Student: What are the two sequences?

Tutor: The target is YedF, a bacterial sulfurtransferase-like selenium metabolism protein, or possibly one domain of it: MGEQPAPSCQAPAAGPRVVAMVASDRFGEGEEELGRILMRAFIKTLKDVDPRPGKVIFANAGVRLTTEGSDLIDDIRALESGGVEIISCGTCLDYYRLLDKLQVGVASNMYEIASTLVQADRIVRP

The starting binder is a nanobody: EVQLVESGGGLVQAGGSLGLSCSASGLTFSDNWMGWYRQAPGKQREFVARISTSDNTNYADTVKGRFTISRDNAKNTVYLQMNSLKPEDTAVYYCSSMTDTGPPYWGQGTLVTVSS

Co-folded model of the target and the binder:
Amino acid sequence: MGEQPAPSCQAPAAGPRVVAMVASDRFGEGEEELGRILMRAFIKTLKDVDPRPGKVIFANAGVRLTTEGSDLIDDIRALESGGVEIISCGTCLDYYRLLDKLQVGVASNMYEIASTLVQADRIVRP
Amino acid sequence: EVQLVESGGGLVQAGGSLGLSCSASGLTFSDNWMGWYRQAPGKQREFVARISTSDNTNYADTVKGRFTISRDNAKNTVYLQMNSLKPEDTAVYYCSSMTDTGPPYWGQGTLVTVSS
């Protein structure tokens, strides 16, 4: 079993595979309003950090950030336009009845999400 | 063993319509998310449409409003109705299936060619 998987048909990546796992619409635990303020700041800042996450996964309540009604849609689209892969948990979207309201990125299942996480070099969990 | 068999591909003029179907066997169809992907020559396979076990749907931006996915659990079949076809829709269309926790399975594909 290798310590770091490599793409089968690609040149080696320039840096580590960083994956952000956004499992809530709030940053950390505490006051709900502050948590949402901090999550907005975190998402807006991701485009400027180095290394930047190559993938951002939204799951559980985090799928509210990639769907209609979120004030972060434009910020997340900017990440996607910059080459960041945006993934939302399909089971979560279906549960909240938000699948048809997905505004950015793609829906995927837990097999792909878990596989992505175990292949990551670094996982960021706000 | 899971088998997915697409049918309905062919040649159609731009602006026309075409219906694809995919018959599934070797799975519990009602437990599976069903989907359609496509691959144009020289391009990577791309997502087209998906339908959940609860009949919720999701479409690629490039096909929204033109394509409709549906399923018939009694016939173990998923469909893709393609309207207002454009030359850029030319591709091999693949049926896919997956449970919430398992890897995807793929069909062999059916060719759709849209001519000017």
């Amino acid at each position: 079993m290798g310590e770091q998987p490599a793409p089968s048909c690609q040149a080696p990546a320039a840096g580590p595979r960083v994956v952000a796992m956004v499992a809530s619409d709030r940053f950390g635990e505490g006051e709900e309003e502050l948590g949402r303020i901090l999550m907005r700041a975190f998402i807006k800042t991701l485009k400027d950090v180095d290394p930047r996450p190559g993938k951002v996964i939204f799951a559980n309540a985090g799928v509210r950030l990639t769907t209609e009604g979120s004030d972060l849609i434009d910020d997340i689209r900017a990440l996607e336009s910059g080459g960041v892969e945006i993934i939302s948990c399909g089971t979560c979207l279906d549960y909240y009845r938000l699948l048809d309201k997905l505004q950015v990125g793609v829906a995927s299942n837990m097999y792909e999400i878990a596989s992505t996480l175990v292949q990551a070099d670094r996982i960021v969990r706000p | 063993e899971v088998q997915l068999v697409e049918s309905g591909g062919g040649l159609v003029q731009a602006g026309g319509s075409l219906g694809l179907s995919c018959s599934a066997s070797g799975l519990t169809f009602s437990d599976n998310w069903m989907g359609w992907y496509r691959q144009a020559p020289g391009k990577q396979r791309e997502f087209v449409a998906r339908i959940s076990t609860s009949d919720n749907t999701n479409y690629a931006d490039t096909v929204k409003g033109r394509f409709t996915i549906s399923r018939d659990n009694a016939k173990n079949t998923v469909y893709l109705q393609m309207n207002s076809l454009k030359p850029e829709d030319t591709a091999v269309y693949y049926c896919s299936s997956m449970t919430d926790t398992g890897p995807p399975y793929w069909g062999q594909g059916t060719l759709v060619t849209v001519s000017s």

Numbering runs sequentially along each chain, without an antibody scheme. Every structure and outcome here is computed, and none is measured.

Student: Where does the nanobody sit?

Tutor: Its CDR1 and CDR2 loops cover a helical patch around target Gly90, Asp94 and Leu99, and reach Ala107 on a strand. CDR3 meets target Thr91, Asn109, Met110 and Tyr111.

Student: The first candidate is Thr99Ile in CDR3, where the threonine's backbone hydrogen-bonds to target Asn109. Is it a stronger binder than the start?

Tutor: No, it is predicted to be equivalent, so we keep the start. Isoleucine makes the same bond, which probably depends little on the side chain. Binder Asp100 adds contacts with target Asn109 and Met110, to no evident benefit.

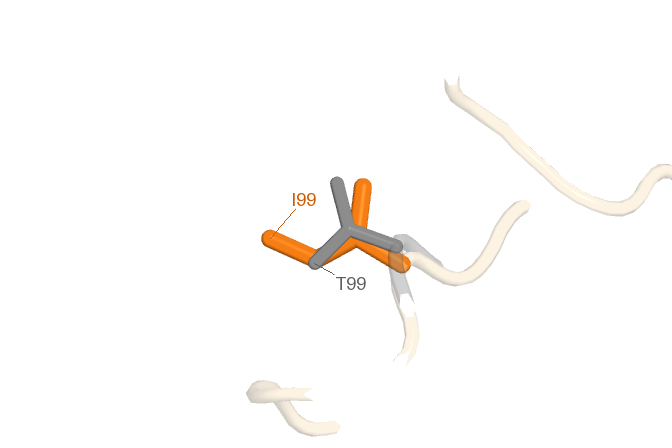
Thr99Ile, with the old side chain gray and the new one orange; target residues, blue in these close-ups, are too distant to be drawn here. These views use one predicted model apiece and draw its polar contacts as dashes; the text counts only contacts that most of the models share.

Student: Pro103 in CDR3 rests against target Tyr111. Does Pro103Phe count as stronger, weaker or no change?

Tutor: Weaker, by prediction, and it is dropped. Phenylalanine still meets Tyr111, so the contacts don't explain it. Perhaps proline's rigid ring helps shape the loop.

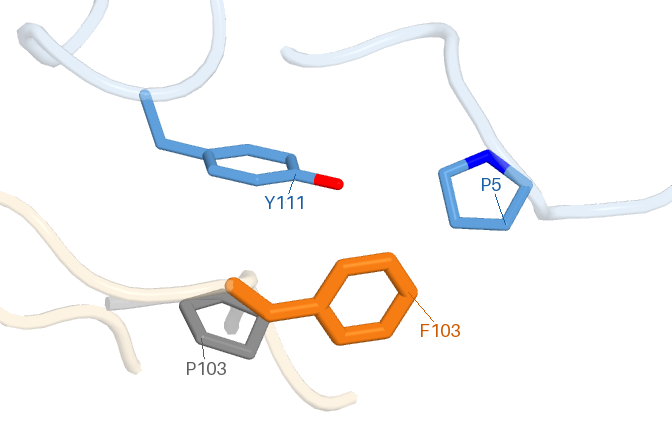
Pro103Phe with target Pro5 and Tyr111.

Student: Next come Thr57Arg, Thr101Ser and Gly102Tyr. In CDR2, Thr57 grazes target Leu99 and Asp100. In CDR3, Thr101 grazes target Asn109 and Tyr111, and Gly102's backbone bonds to Asn109. Does binding rise?

Tutor: No, predicted binding falls, so the start stays. Arg57 and Ser101 remain peripheral, Tyr102 keeps the backbone bond, and binder Asp100 even gains contacts. The loop may prefer glycine's flexibility, but no change is isolated.

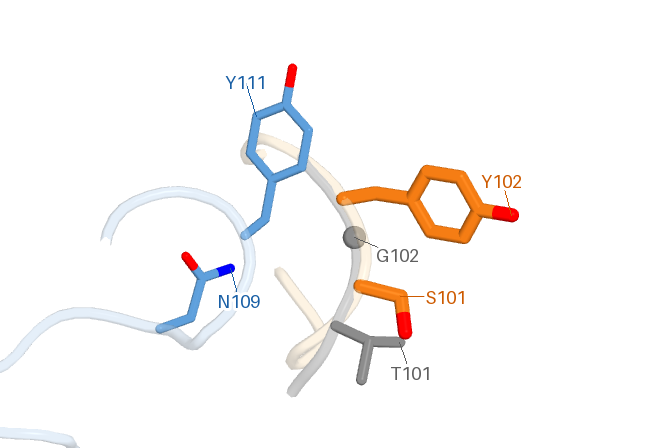
Gly102Tyr and Thr101Ser with target Asn109 and Tyr111.

Student: Arg50 in CDR2 bonds to the backbone of target Ala107. Asp100 in CDR3 bonds to target Thr91 and pairs backbones with Met110. Do Arg50Glu and Asp100Glu make the binder less effective?

Tutor: No, it is predicted to be more effective, and becomes the best design so far. Glu100 keeps aspartate's bonds, lies against target Asn109 and Met110, and adds hydrogen bonds along the stretch from Asn109 to Tyr111. Glu50 switches to the backbone of target Met1, which binder Trp33 now touches too. Glutamate's extra reach may suit position 100, though either change could be responsible.

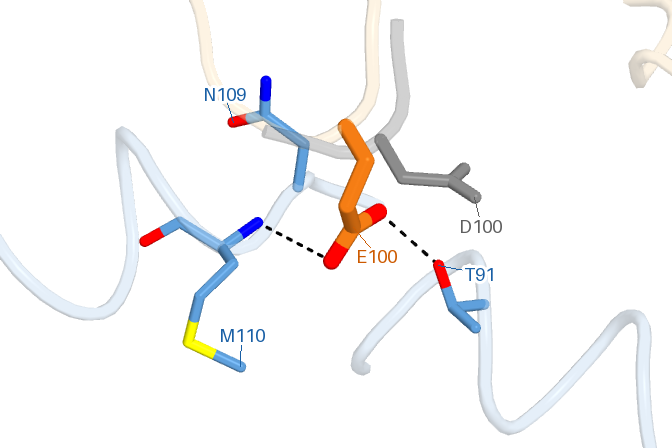
Asp100Glu with target Thr91, Asn109 and Met110.

Student: Ser52 in CDR2 hydrogen-bonds to target Asp94, while Thr101 only skims the target. I'm curious whether Ser52Met with Thr101Leu holds it more firmly.

Tutor: No, far less firmly in the model, and both are discarded. Met52 lies against target Gly90, Asp94 and Leu99 without the hydrogen bond, while binder Trp33 trades Asp94 and Leu99 for Ser108 and Asn109. Leu101 stays marginal. Methionine may crowd the tryptophan out, although it isn't tested alone.

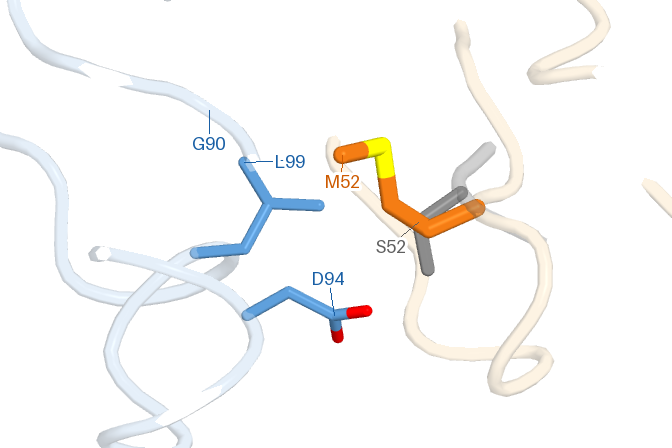
Ser52Met with target Gly90, Asp94 and Leu99.

Student: Ser52Phe, Glu100Gly and Gly102Leu replace residues that bond to target Asp94, to Thr91 and its neighbors, and to Asn109, respectively. Is this a stronger binder?

Tutor: No, it is predicted to be far weaker, and we leave it. The pose shifts, with Phe52 against target Leu99, Ala107 and Ser108. Gly100 has only a backbone bond to target Thr91, and Leu102 finds no lasting partner. Losing polar anchors in both loops is the likely cost.

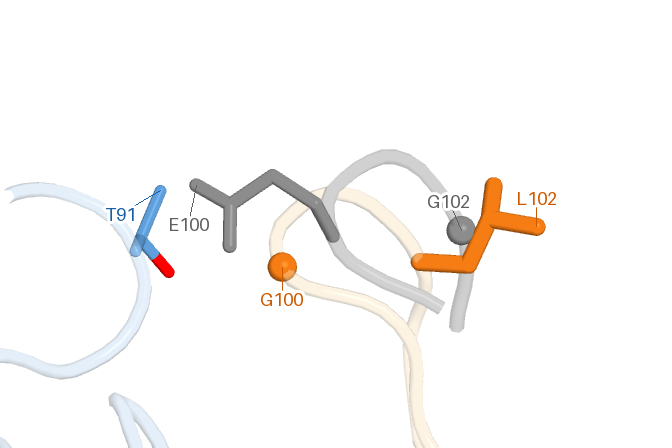
Glu100Gly and Gly102Leu with target Thr91, the old binder overlaid on the new pose.

Student: Ser54 in CDR2 also hydrogen-bonds to target Asp94. Which bin does Ser54Val fall into: stronger, weaker or unchanged?

Tutor: Weaker, as modelled, so serine stays. Valine has no hydroxyl for the carboxylate and hardly reaches it, which plausibly explains the loss. The binder also shifts, leaving the target's N-terminus and engaging Val106 and Ala107.

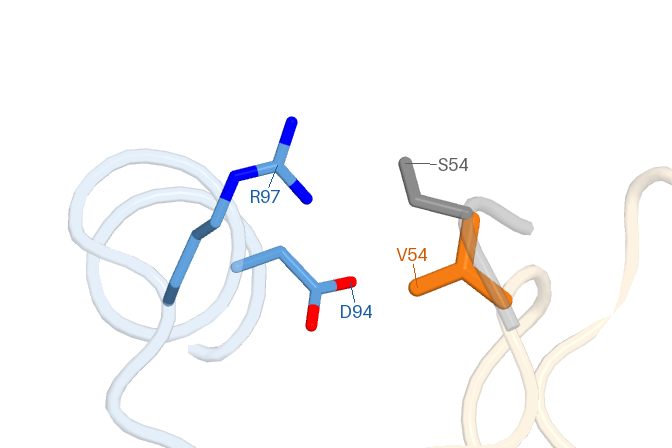
Ser54Val with target Asp94 and Arg97.

Student: In CDR3, Glu100 bonds to target Thr91 and Asn109 through Tyr111, Thr101 brushes that stretch, and Pro104 has no regular partner. Does binding rise with Glu100Phe, Thr101Val and Pro104Tyr?

Tutor: No, computed binding falls sharply, and none is kept. Phe100 lies against target Thr91 and Met110, but its hydrogen bonding shrinks to the backbone pairing with Met110. Val101 remains peripheral, Tyr104 reaches target Glu112, and contacts with the target's N-terminus vanish. I suspect the added packing cannot replace glutamate's bonds.

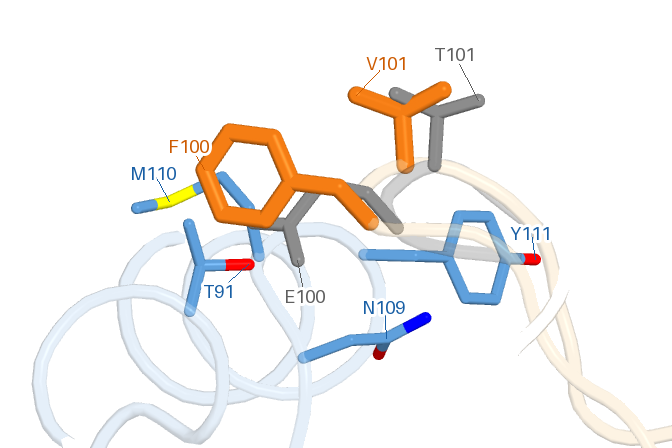
Glu100Phe and Thr101Val with target Thr91, Asn109, Met110 and Tyr111.

Student: Thr57 now pairs backbones with target Asp100. Does Thr57Asn make the binder less effective?

Tutor: No, it is predicted to be about equally effective, so we stay with threonine. Asparagine only brushes target Leu99 and Asp100, suggesting that the backbone bond contributes little here.

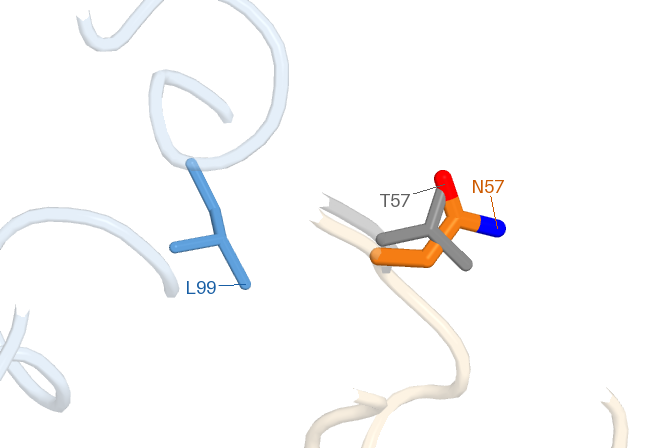
Thr57Asn with target Leu99.

Student: Asn58 in CDR2 sits against target Leu99. Would Asn58Asp grip the target more firmly?

Tutor: No, less firmly by prediction, so it is set aside. Aspartate still touches Leu99, but contacts with target Met1 and Gly2 disappear. A negative charge may be unwelcome beside a leucine and near target Asp100.

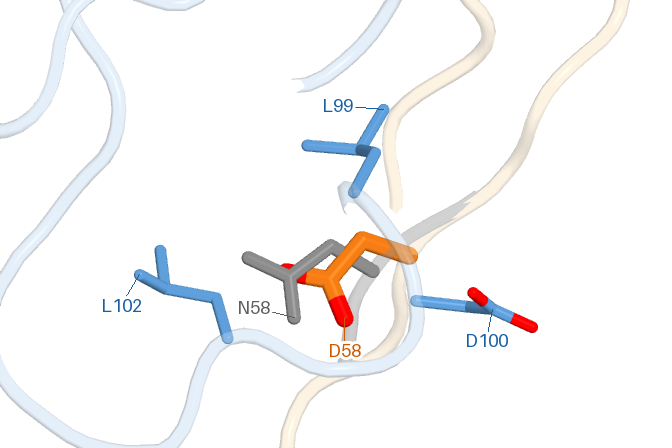
Asn58Asp with target Leu99, Asp100 and Leu102.

Student: Met98 in CDR3 touches target Met1 and Asn109. Is Met98Trp a stronger binder?

Tutor: Yes, it is predicted to be stronger, and is now the best design so far. Trp98 lies against Asn109, perhaps giving it a broader, stiffer surface. Both Trp98 and binder Trp33 are out of contact with target Met1, so that packing seems dispensable.

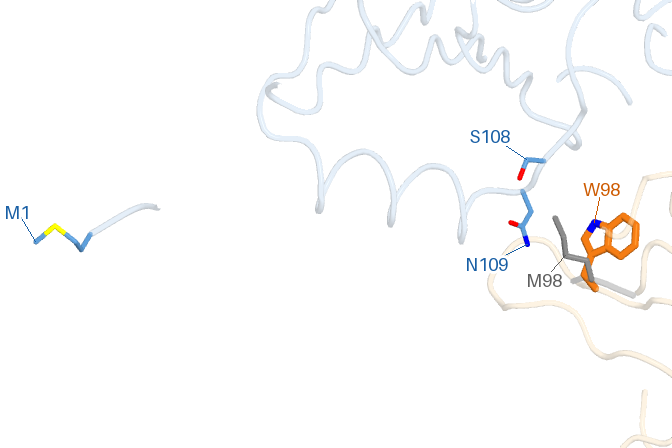
Met98Trp with target Met1, Ser108 and Asn109.

Student: Asn56 in CDR2 bonds to target Asp94 and Arg97 and leans on Leu99. Would you sort Asn56Gly as stronger, weaker or unchanged?

Tutor: Far weaker in the prediction, so it isn't adopted here. Glycine loses those bonds, and binder Thr57 loses its backbone pairing with target Asp100. New contacts at target Val106 and Ala107 apparently cannot compensate in this design.

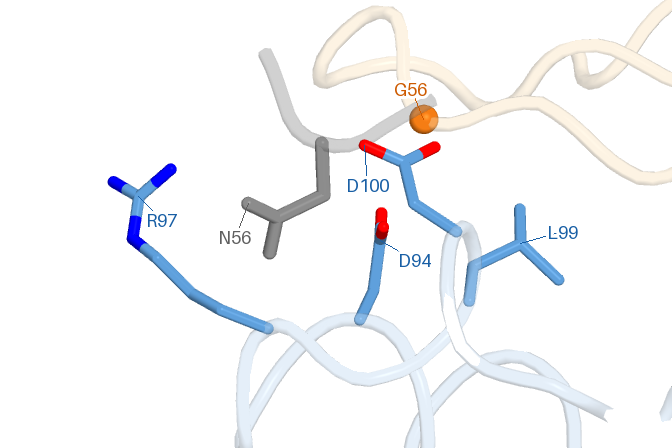
Asn56Gly with target Asp94, Arg97, Leu99 and Asp100.

Student: Trp33 in CDR1 covers target Gly90, Asp94 and Leu99, while Ser54 and Asn56 bond to Asp94. Does binding rise after Trp33Val, Ser54Phe and Asn56Gln?

Tutor: No, predicted binding drops steeply, and the candidate is dropped. The model cannot place the binder reliably, so there are no new contacts to interpret. Removing the large ring while altering its polar neighbors may undo the whole patch.

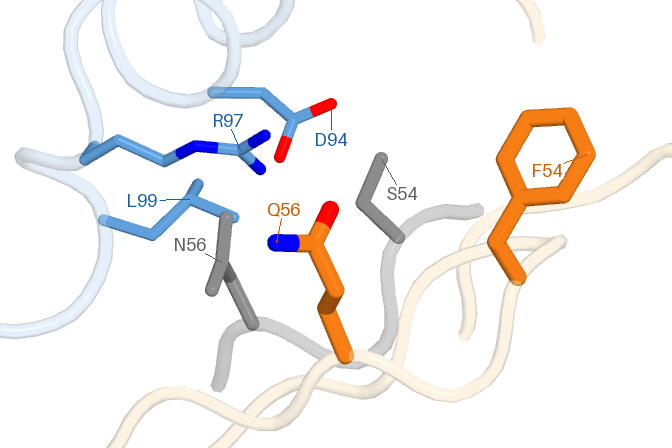
Asn56Gln and Ser54Phe with target Asp94, Arg97 and Leu99.

Student: Glu50 now only grazes target Leu99 and Ala107, Asn56 bonds to target Asp94 and Arg97, and Thr99's backbone bonds to target Asn109. Do Glu50His, Asn56Gly and Thr99Ile together make the binder less effective?

Tutor: No, they are predicted to make it more effective, and all are carried forward. His50 settles against target Ala107, framework Phe47 meets target Val106, and Asn58 reaches target Leu102. Gly56 makes little contact, and Ile99 keeps the backbone bond.

Alone, Asn56Gly was predicted to do badly and Thr99Ile to be neutral in an earlier design, so context matters. A neutral ring at position 50 may fit the strand well enough to make asparagine's bonds unnecessary, but histidine is never tested alone.

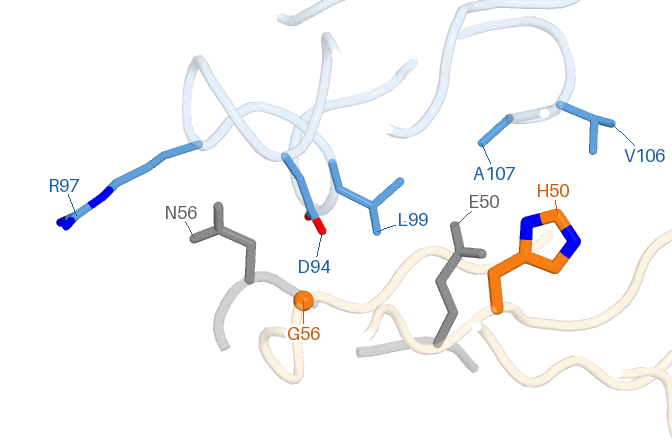
Asn56Gly and Glu50His with target Asp94, Arg97, Leu99, Val106 and Ala107.

Student: Ser52 still bonds to target Asp94, which Thr53 and Ser54 now merely brush. I wonder whether Ser52Arg, Thr53Val and Ser54Arg give a firmer hold.

Tutor: No, the modelled hold is far looser, so they are discarded. Arg52 forms a salt bridge with Asp94, but Val53 and Arg54 find no consistent partner. Binder Trp33 loses Asp94, and Thr57 loses target Asp100. Bulk probably outweighs charge pairing here, though the blame cannot be divided.

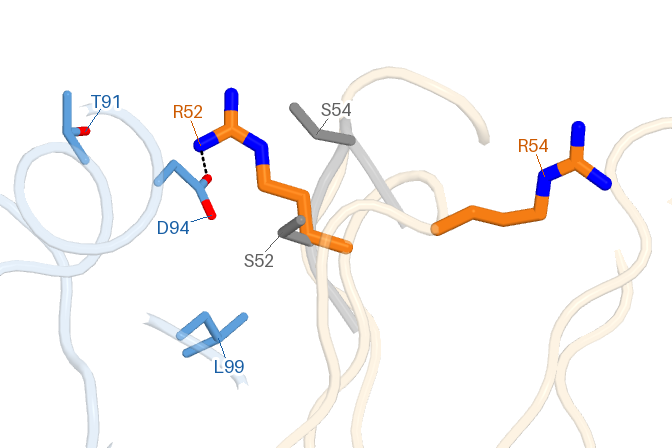
Ser52Arg and Ser54Arg with target Thr91, Asp94 and Leu99.

Student: Which design is best overall?

Tutor: The one carrying Arg50His, Asn56Gly, Met98Trp, Thr99Ile and Asp100Glu. It is predicted to bind far better than the start, with a confidently modelled interface: EVQLVESGGGLVQAGGSLGLSCSASGLTFSDNWMGWYRQAPGKQREFVAHISTSDGTNYADTVKGRFTISRDNAKNTVYLQMNSLKPEDTAVYYCSSWIETGPPYWGQGTLVTVSS

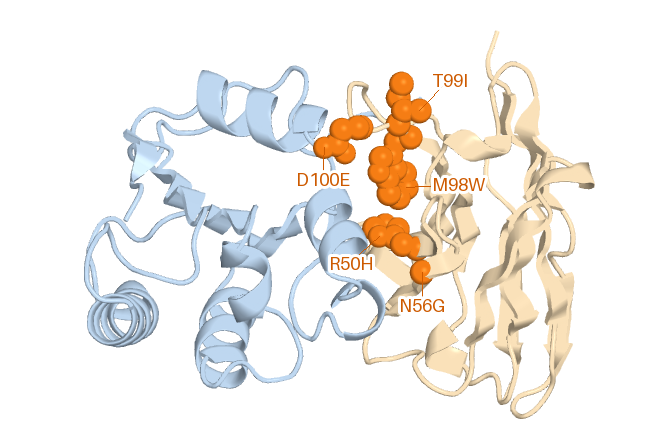
The final complex, with the target pale blue, the binder pale orange and side chains that differ from the start as orange spheres.

Student: So what does this target want from a binder?

Tutor: At the helical patch, the predictions favor binder Trp33 over target Gly90, Asp94 and Leu99, a small hydrogen-bonding Ser52 facing Asp94, and a neutral Asn58 against Leu99. Along the strand, they favor Phe47 and His50 against target Val106 and Ala107.

In CDR3, they favor a broad aromatic Trp98 against target Asn109, and Glu100 bonding to target Thr91 and the Asn109 to Tyr111 stretch. Gly102 and Pro103 are worth keeping, while position 99 works through its backbone and accepts threonine or isoleucine.

They disfavor valine at binder position 54, aspartate at 58 and phenylalanine at 103. Bulky residues at 52, and glycine or phenylalanine at 100, also look risky, though they appear only in combinations. Glycine at 56 is favored only in the company of His50 and Ile99.